Q: What is the target, and where does the binder sit?

A: The target is the toxin-antitoxin biofilm protein TabA from Acidaminococcaceae. The site spans several strands and their adjoining loops, mixing hydrophobic and polar side chains.

Q: The target sequence is: MISTSIERIDEILPYISGKLAKALQYIKENDFAMWANGEYEIDGRDIFARVNTYETEPNTNRKPEKHFDYIDIQILVIGSESIGYCPVTDKFVVTEDKAKTDDVVFYKETYKENFITLHPGDIGIFFPWEVHRPNCNCGDIALPVKKVVVKVRADK

The starting minibinder, 69 residues long, is: MRPEIQELFRELVELARNSDMDDDELVEYFLKEARKRGLSEPAIDILFELLDILLARRNGKSPKKDKYQ

Predicted complex (target, then binder):
Amino acid sequence: MISTSIERIDEILPYISGKLAKALQYIKENDFAMWANGEYEIDGRDIFARVNTYETEPNTNRKPEKHFDYIDIQILVIGSESIGYCPVTDKFVVTEDKAKTDDVVFYKETYKENFITLHPGDIGIFFPWEVHRPNCNCGDIALPVKKVVVKVRADK
Amino acid sequence: MRPEIQELFRELVELARNSDMDDDELVEYFLKEARKRGLSEPAIDILFELLDILLARRNGKSPKKDKYQ
Repeated sequence: MISTSIERIDEILPYISGKLAKALQYIKENDFAMWANGEYEIDGRDIFARVNTYETEPNTNRKPEKHFDYIDIQILVIGSESIGYCPVTDKFVVTEDKAKTDDVVFYKETYKENFITLHPGDIGIFFPWEVHRPNCNCGDIALPVKKVVVKVRADK
Repeated sequence: MRPEIQELFRELVELARNSDMDDDELVEYFLKEARKRGLSEPAIDILFELLDILLARRNGKSPKKDKYQ
């Protein structure tokens, strides 16, 4: 997991290459904050964005999830959200397998999960070796959020 | 990021949770302040969608959930 913000992307770019660097450069150079909900291609299916609005939930209502083919660049636009994360292990029990259709599997539970809170302009980057639990309340009460998730095809 | 939008959003959250404004009063406040602050039509559309989620919550409804991330 890499934590940054829109204003601080330049600090991490020297350590990043390939499609991920291209995506981060696009995010720096383009104002997507007012995009309507939907899906948008940035570089075909190698880099695309999903724009959503929703309400956050208690951690216990959120299922931990993992992707295989894509890196998540999660960008909070309005509101606040906590996201759990930890490295995947072979001991985690899959509860729902949508890998072929949606590039996602869900797990029953995690071990040694950490949490990051995103405020407007904050970025969390989650890799295919990580389980993440998005859409968690940042405090005690559910909050509406607008979020952009940029999907970046992971290189083999 | 977009401080004018974030500020109005925070005010709407505060009023929805901690004031005695009903839904119509809150919508009227939102539209008046959005116009006064010169928010663009896309910004108004987004804030209205988020306000709808707030109102659904305080009225005991199940608001829109996100798809997989």

How do they meet?

A: The binder's first and third helices lie against target Met34, Ile78 and Pro144. The third also crosses target Thr53 to Glu55, and the binder's tail reaches toward target Asn135 and Lys151. Every structure and outcome here is a prediction from a modeled interface, not a measurement.

Q: What happens in the first step, E49I, in the third helix?

A: Predicted affinity stays about the same, so the starting design remains the current lead. Binder Glu49 hydrogen bonds to target Asn37 and Thr53. Isoleucine gives up both bonds but still rests against Thr53, which may be enough.

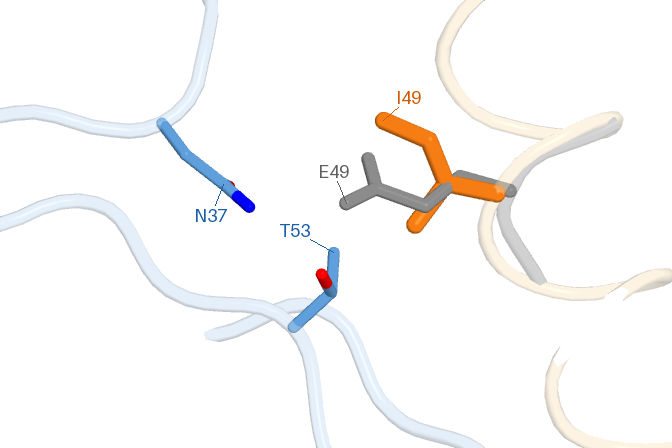
E49I beside target Asn37 and Thr53, with the old side chain gray, the new one orange and target residues blue. The close-ups each come from a single predicted structure, whose polar contacts are dashed; the discussion ignores those that don't recur across predictions.

Q: And M1S, at the binder's N-terminus?

A: It scores below the current lead and is dropped. Methionine nestles against target Ile6, Val77 and Gly121, whereas serine finds no lasting partner. A short polar side chain probably cannot cover this hydrophobic patch.

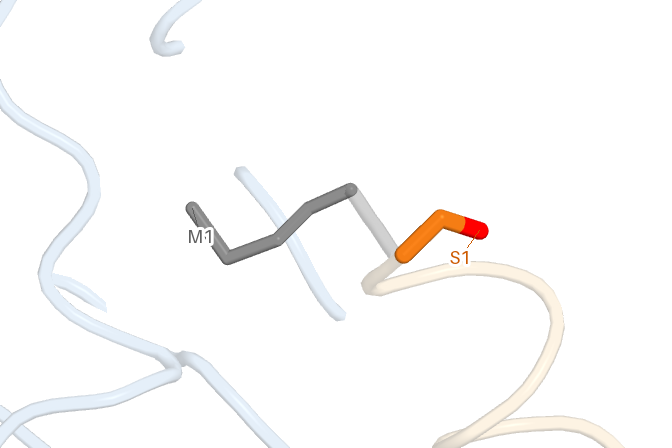
M1S, with the old binder laid onto the new pose and no target residue near enough to draw.

Q: What does F9E do in the first helix?

A: Predicted affinity decreases sharply. Binder Phe9 lies against target Ile78, Gly79, Leu143 and Pro144, and with glutamate the binder cannot be placed reliably. The likely cause is the cost of burying a charge on a nonpolar surface.

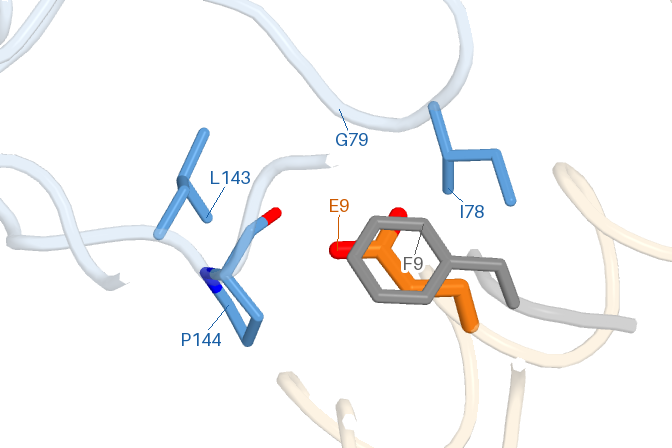
F9E with target Ile78, Gly79, Leu143 and Pro144.

Q: How about Q69V, at the tip of the tail?

A: Predicted affinity increases, and this becomes the current lead. Glutamine's side chain hydrogen bonds to target Tyr54, Gln74, Asn135 and Lys147. Valine instead leans on target Val104 and keeps a backbone bond to Lys151, while binder Tyr68 shifts from target Val104 and Phe106 to Arg50 and Asn52. Polar groups must shed water to bond, so a simple hydrophobic contact may be the better trade.

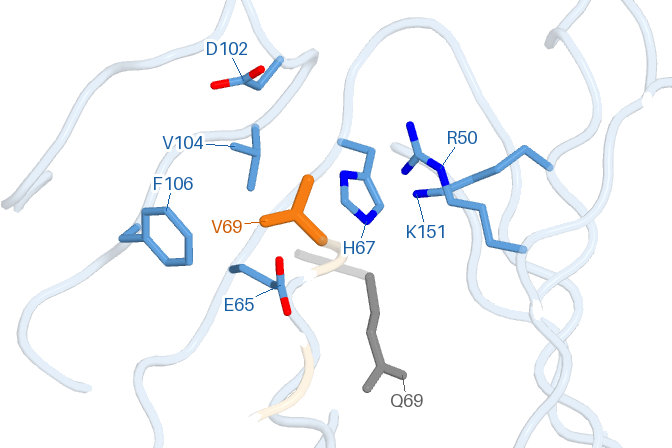
Q69V among target Arg50, Glu65, His67, Val104 and Lys151.

Q: With Val69 carried forward, what comes of D20T?

A: The prediction is essentially unchanged, and Asp20 stays. Neither side chain at this binder loop position holds a contact with the target.

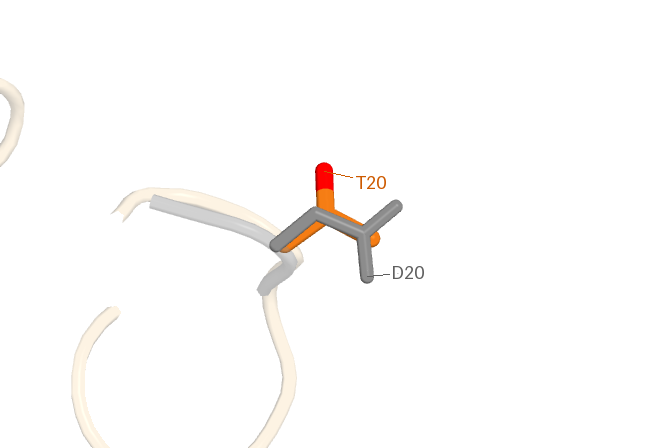
D20T, with no target residue close enough to show.

Q: What about K65V in the tail?

A: This mutation scores below the current lead. Lysine's salt bridge to target Glu57 disappears, and valine only grazes target Thr53. Binder Asp66 also loses its bond to target Asn135, and binder Tyr68 leaves target Arg50 and Asn52, suggesting a wider disturbance of the tail.

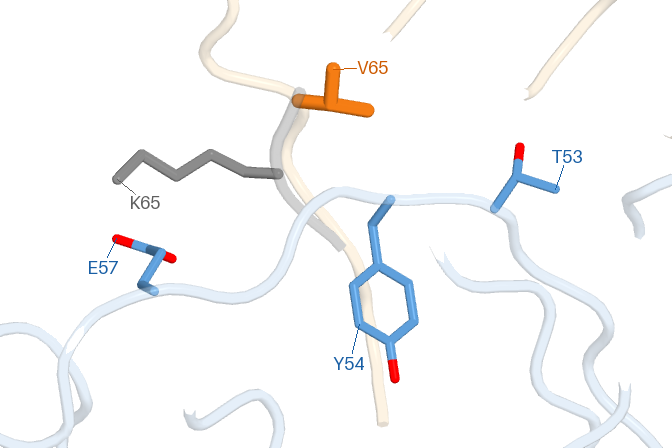
K65V near target Thr53, Tyr54 and Glu57.

Q: And K67I, two residues along?

A: Predicted affinity decreases. Lysine merely brushes target Asn52, while isoleucine meets target Tyr54 and makes backbone bonds to Arg62 and Asn135. However, binder Lys64 loses its backbone pairing with target Glu55, and binder Asp66 loses contact with target Asn52 and Tyr54. The new contacts apparently displace more useful ones.

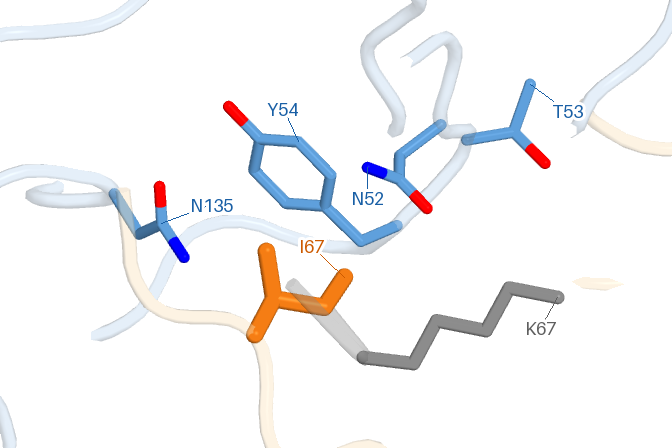
K67I with target Asn52, Thr53, Tyr54 and Asn135.

Q: How does I53W fare in the third helix?

A: It scores far below the current lead. Binder Ile53 fits against target Thr53, Tyr54, Glu55 and Pro144, and tryptophan leaves no trustworthy bound arrangement. Its double ring is probably too large for the space.

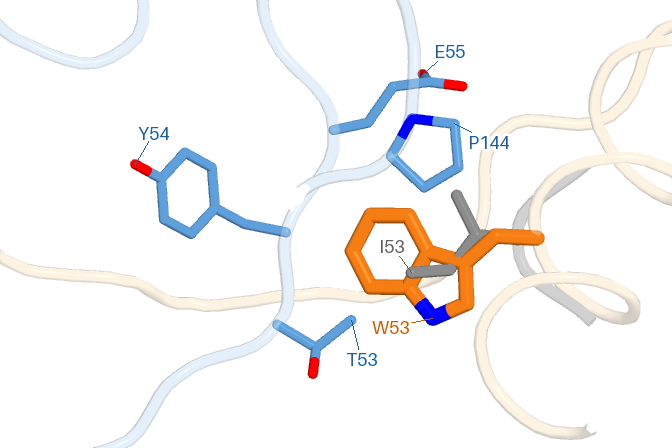
I53W against target Thr53, Tyr54, Glu55 and Pro144.

Q: Back at binder position 49, what does E49A do?

A: Predicted affinity decreases. The bonds to target Asn37 and Thr53 vanish, and alanine replaces them with nothing. Since isoleucine is tolerated in the starting design, reaching Thr53 may matter more than hydrogen bonding to it.

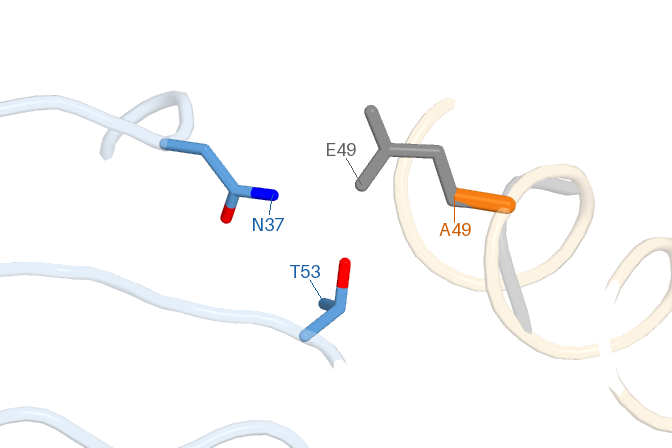
E49A beside target Asn37 and Thr53.

Q: What follows from I5F in the first helix?

A: The design scores below the current lead. Phenylalanine touches target Met34 and Ile78 just as isoleucine does, but binder Gln6 loses its contact with Ile78. The larger ring may crowd its neighbor.

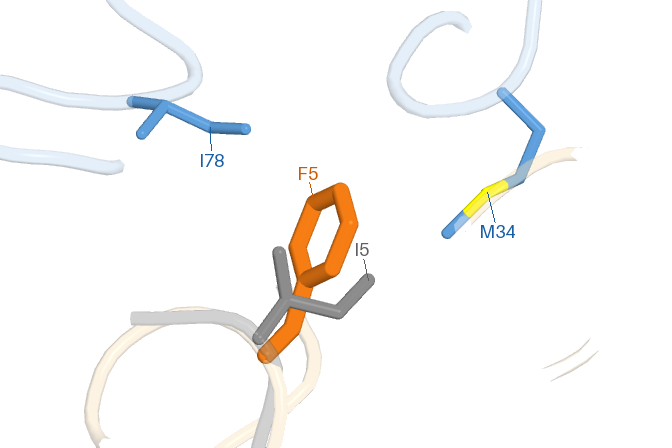
I5F with target Met34 and Ile78.

Q: And D66N in the tail?

A: Predicted affinity holds level, so Asp66 remains. Asparagine keeps the bond to target Asn52 and the contact with Tyr54, and touches Asn135 without bonding to it. The negative charge seems dispensable.

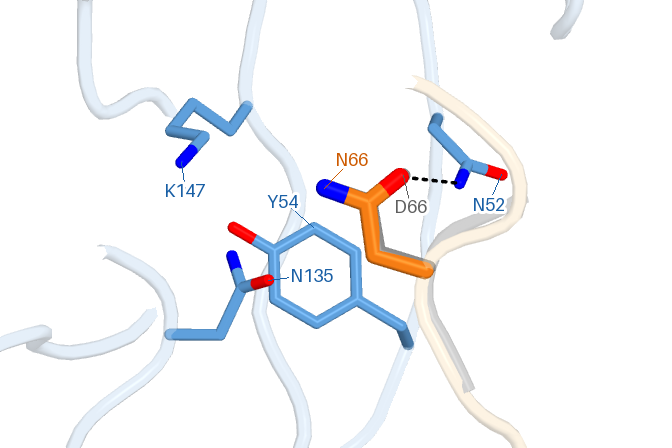
D66N among target Asn52, Tyr54, Asn135 and Lys147.

Q: What about K65T next door?

A: It scores about even with the current lead and is not kept. Threonine only skims target Tyr54 and Glu57, so the salt bridge appears unnecessary. Valine has a similar shape, which suggests that its poorer result reflects lost polarity or the accompanying shift in the tail.

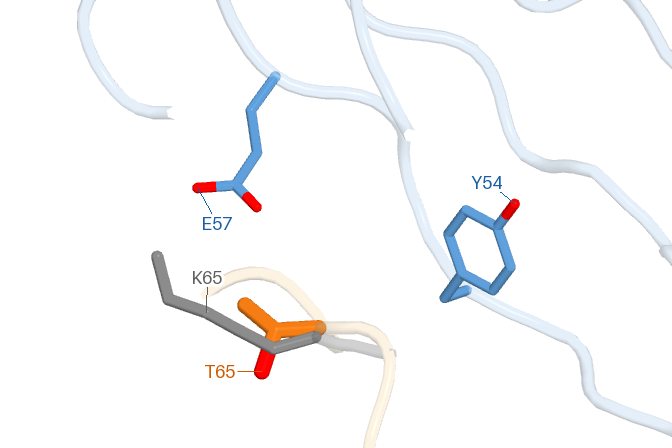
K65T near target Tyr54 and Glu57.

Q: How does I46K turn out, early in the third helix?

A: There is a large decrease in predicted affinity. Binder Ile46 sits against target Met34 and Lys146, and the lysine variant has no dependable docked position. A long, positive side chain plausibly crowds this spot and repels Lys146.

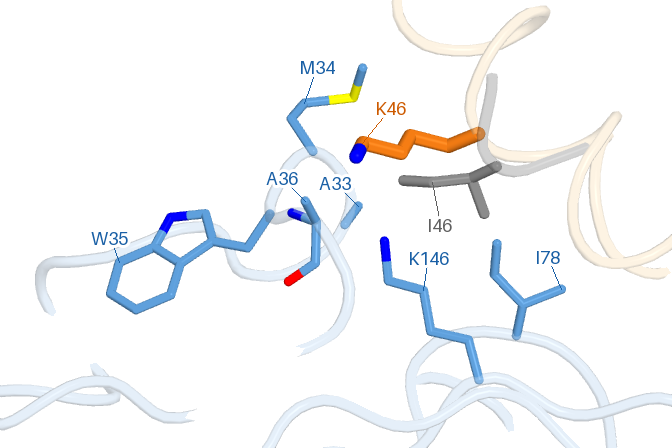
I46K with target Met34, Ile78, Lys146 and their neighbors.

Q: And I46T at the same position?

A: It scores above the current lead and takes its place. Threonine preserves the contacts with target Met34 and Lys146 and adds a hydrogen bond to Lys146. It branches like isoleucine but offers a hydroxyl, which likely outweighs the packing lost between binder Arg2 and target Met34, and between binder Arg17 and target Ile141.

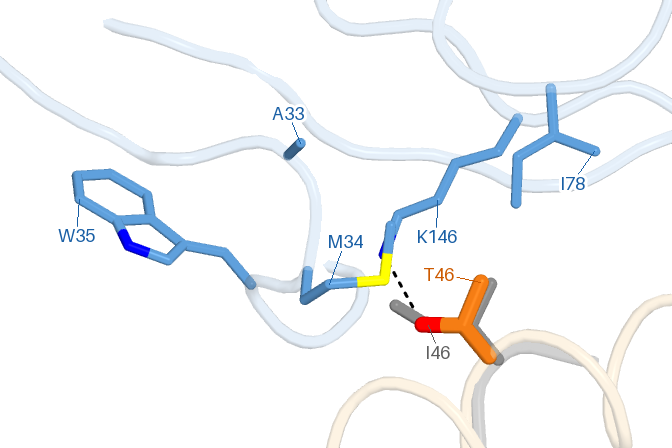
I46T with target Ala33, Met34, Trp35, Ile78 and Lys146.

Q: Building on I46T/Q69V, what does L54F do in the third helix?

A: Predicted affinity decreases steeply. Either side chain reaches target Pro144, but with phenylalanine, binder Phe9 loses target Gly79 and Leu143, and binder Val13 also loses Leu143. The added bulk may lever the first helix away.

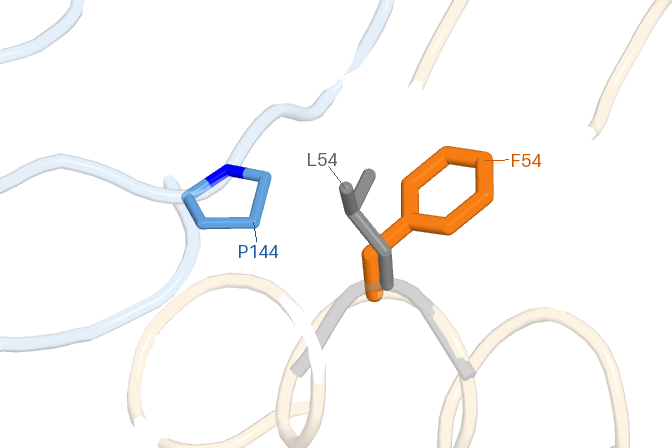
L54F beside target Pro144.

Q: What is the result of F9L?

A: This step lands far below the current lead. Leucine makes only glancing contact with target Ile78, Gly79 and Pro144 and misses Leu143. Gains elsewhere, including a bond from binder Gln6 to the target Gly79 backbone, do not compensate. Hydrophobicity alone seems insufficient without the breadth of a ring.

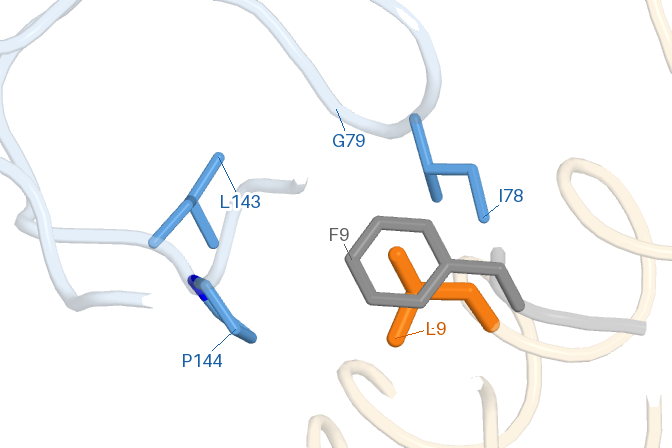
F9L with target Ile78, Gly79, Leu143 and Pro144.

Q: And K64Q in the tail?

A: Predicted affinity decreases. In the current lead, binder Lys64 lies along target Thr53 and Tyr54, hydrogen bonds to Thr53 and pairs backbones with Glu55. Glutamine sustains none of this, and binder Asp66 also lets go of target Asn52, Tyr54 and Asn135. Lys64 probably holds this stretch against the target strand.

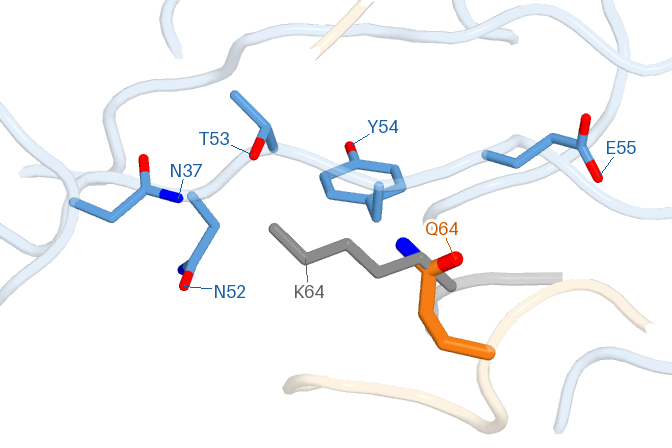
K64Q near target Asn37, Asn52, Thr53, Tyr54 and Glu55.

Q: What does the charge reversal R17E do in the first helix?

A: It scores below the current lead. Arginine donates a hydrogen bond to the backbone of target Ala142, while glutamate hardly reaches target Ile141 and Leu143. Binder Arg57 picks up a bond to Ala142, but binder Phe9 loses target Gly79 and Leu143, so Arg17 may help seat its helix.

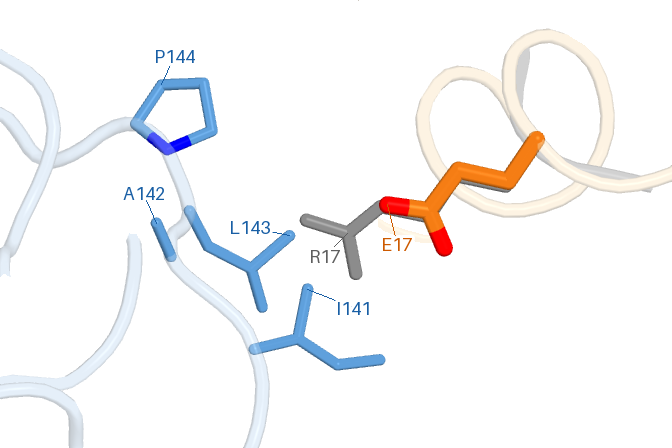
R17E beside target Ile141, Ala142, Leu143 and Pro144.

Q: How about F9Y?

A: Predicted affinity is much the same, and Phe9 stays. Tyrosine still covers target Ile78, Gly79 and Pro144, trading the Leu143 contact for a bond to the Pro144 backbone. Binder Arg17 exchanges its bond to target Ala142 for contact with Ile141. With the ring preserved, these changes seem to cancel.

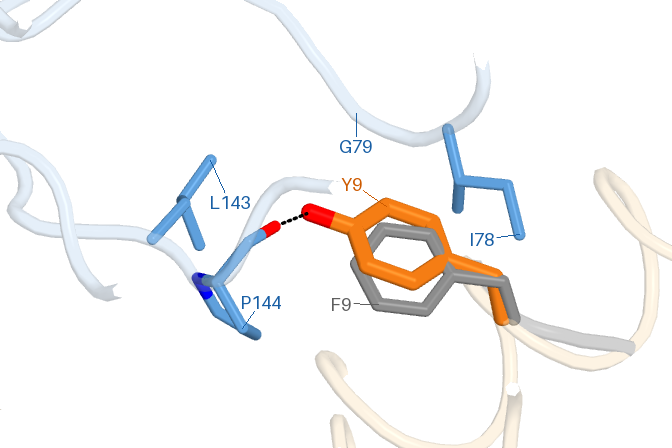
F9Y with target Ile78, Gly79, Leu143 and Pro144.

Q: Which design is best overall?

A: I46T/Q69V, which scores far above the start and has a confidently predicted interface. Its sequence is: MRPEIQELFRELVELARNSDMDDDELVEYFLKEARKRGLSEPAIDTLFELLDILLARRNGKSPKKDKYV

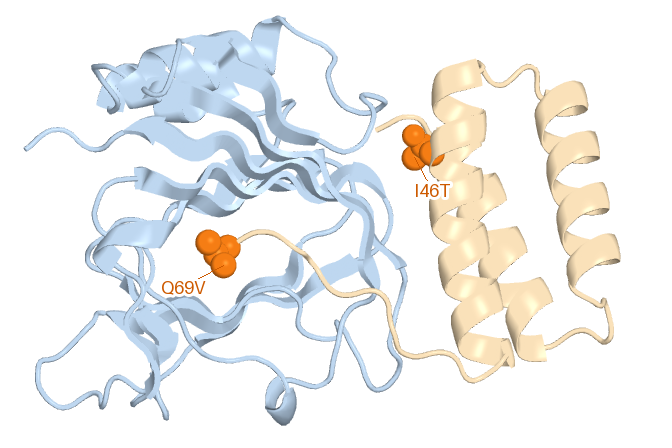
The final complex, with the target pale blue, the binder pale orange and the I46T/Q69V side chains as orange spheres.

Q: So what does this target want from a binder?

A: The predictions favor an aromatic ring at binder position 9, over target Ile78 and Pro144, supported by binder Met1, Ile5, Ile53 and Leu54, with Arg17 reaching the target backbone. They prefer threonine at binder position 46, beside target Lys146, and a side chain at 49 long enough to meet target Thr53. In the binder's tail, they favor Lys64, Lys67 and Val69, and accept neutral polar replacements at 65 and 66.

They disfavor glutamate or leucine at binder position 9, lysine at 46, glutamate at 17 and aromatic bulk at 5, 53 or 54. Short side chains at 1 or 49 also lower predicted affinity, as do mutations that loosen the tail from target Asn52 to Glu55, even when they add contacts elsewhere.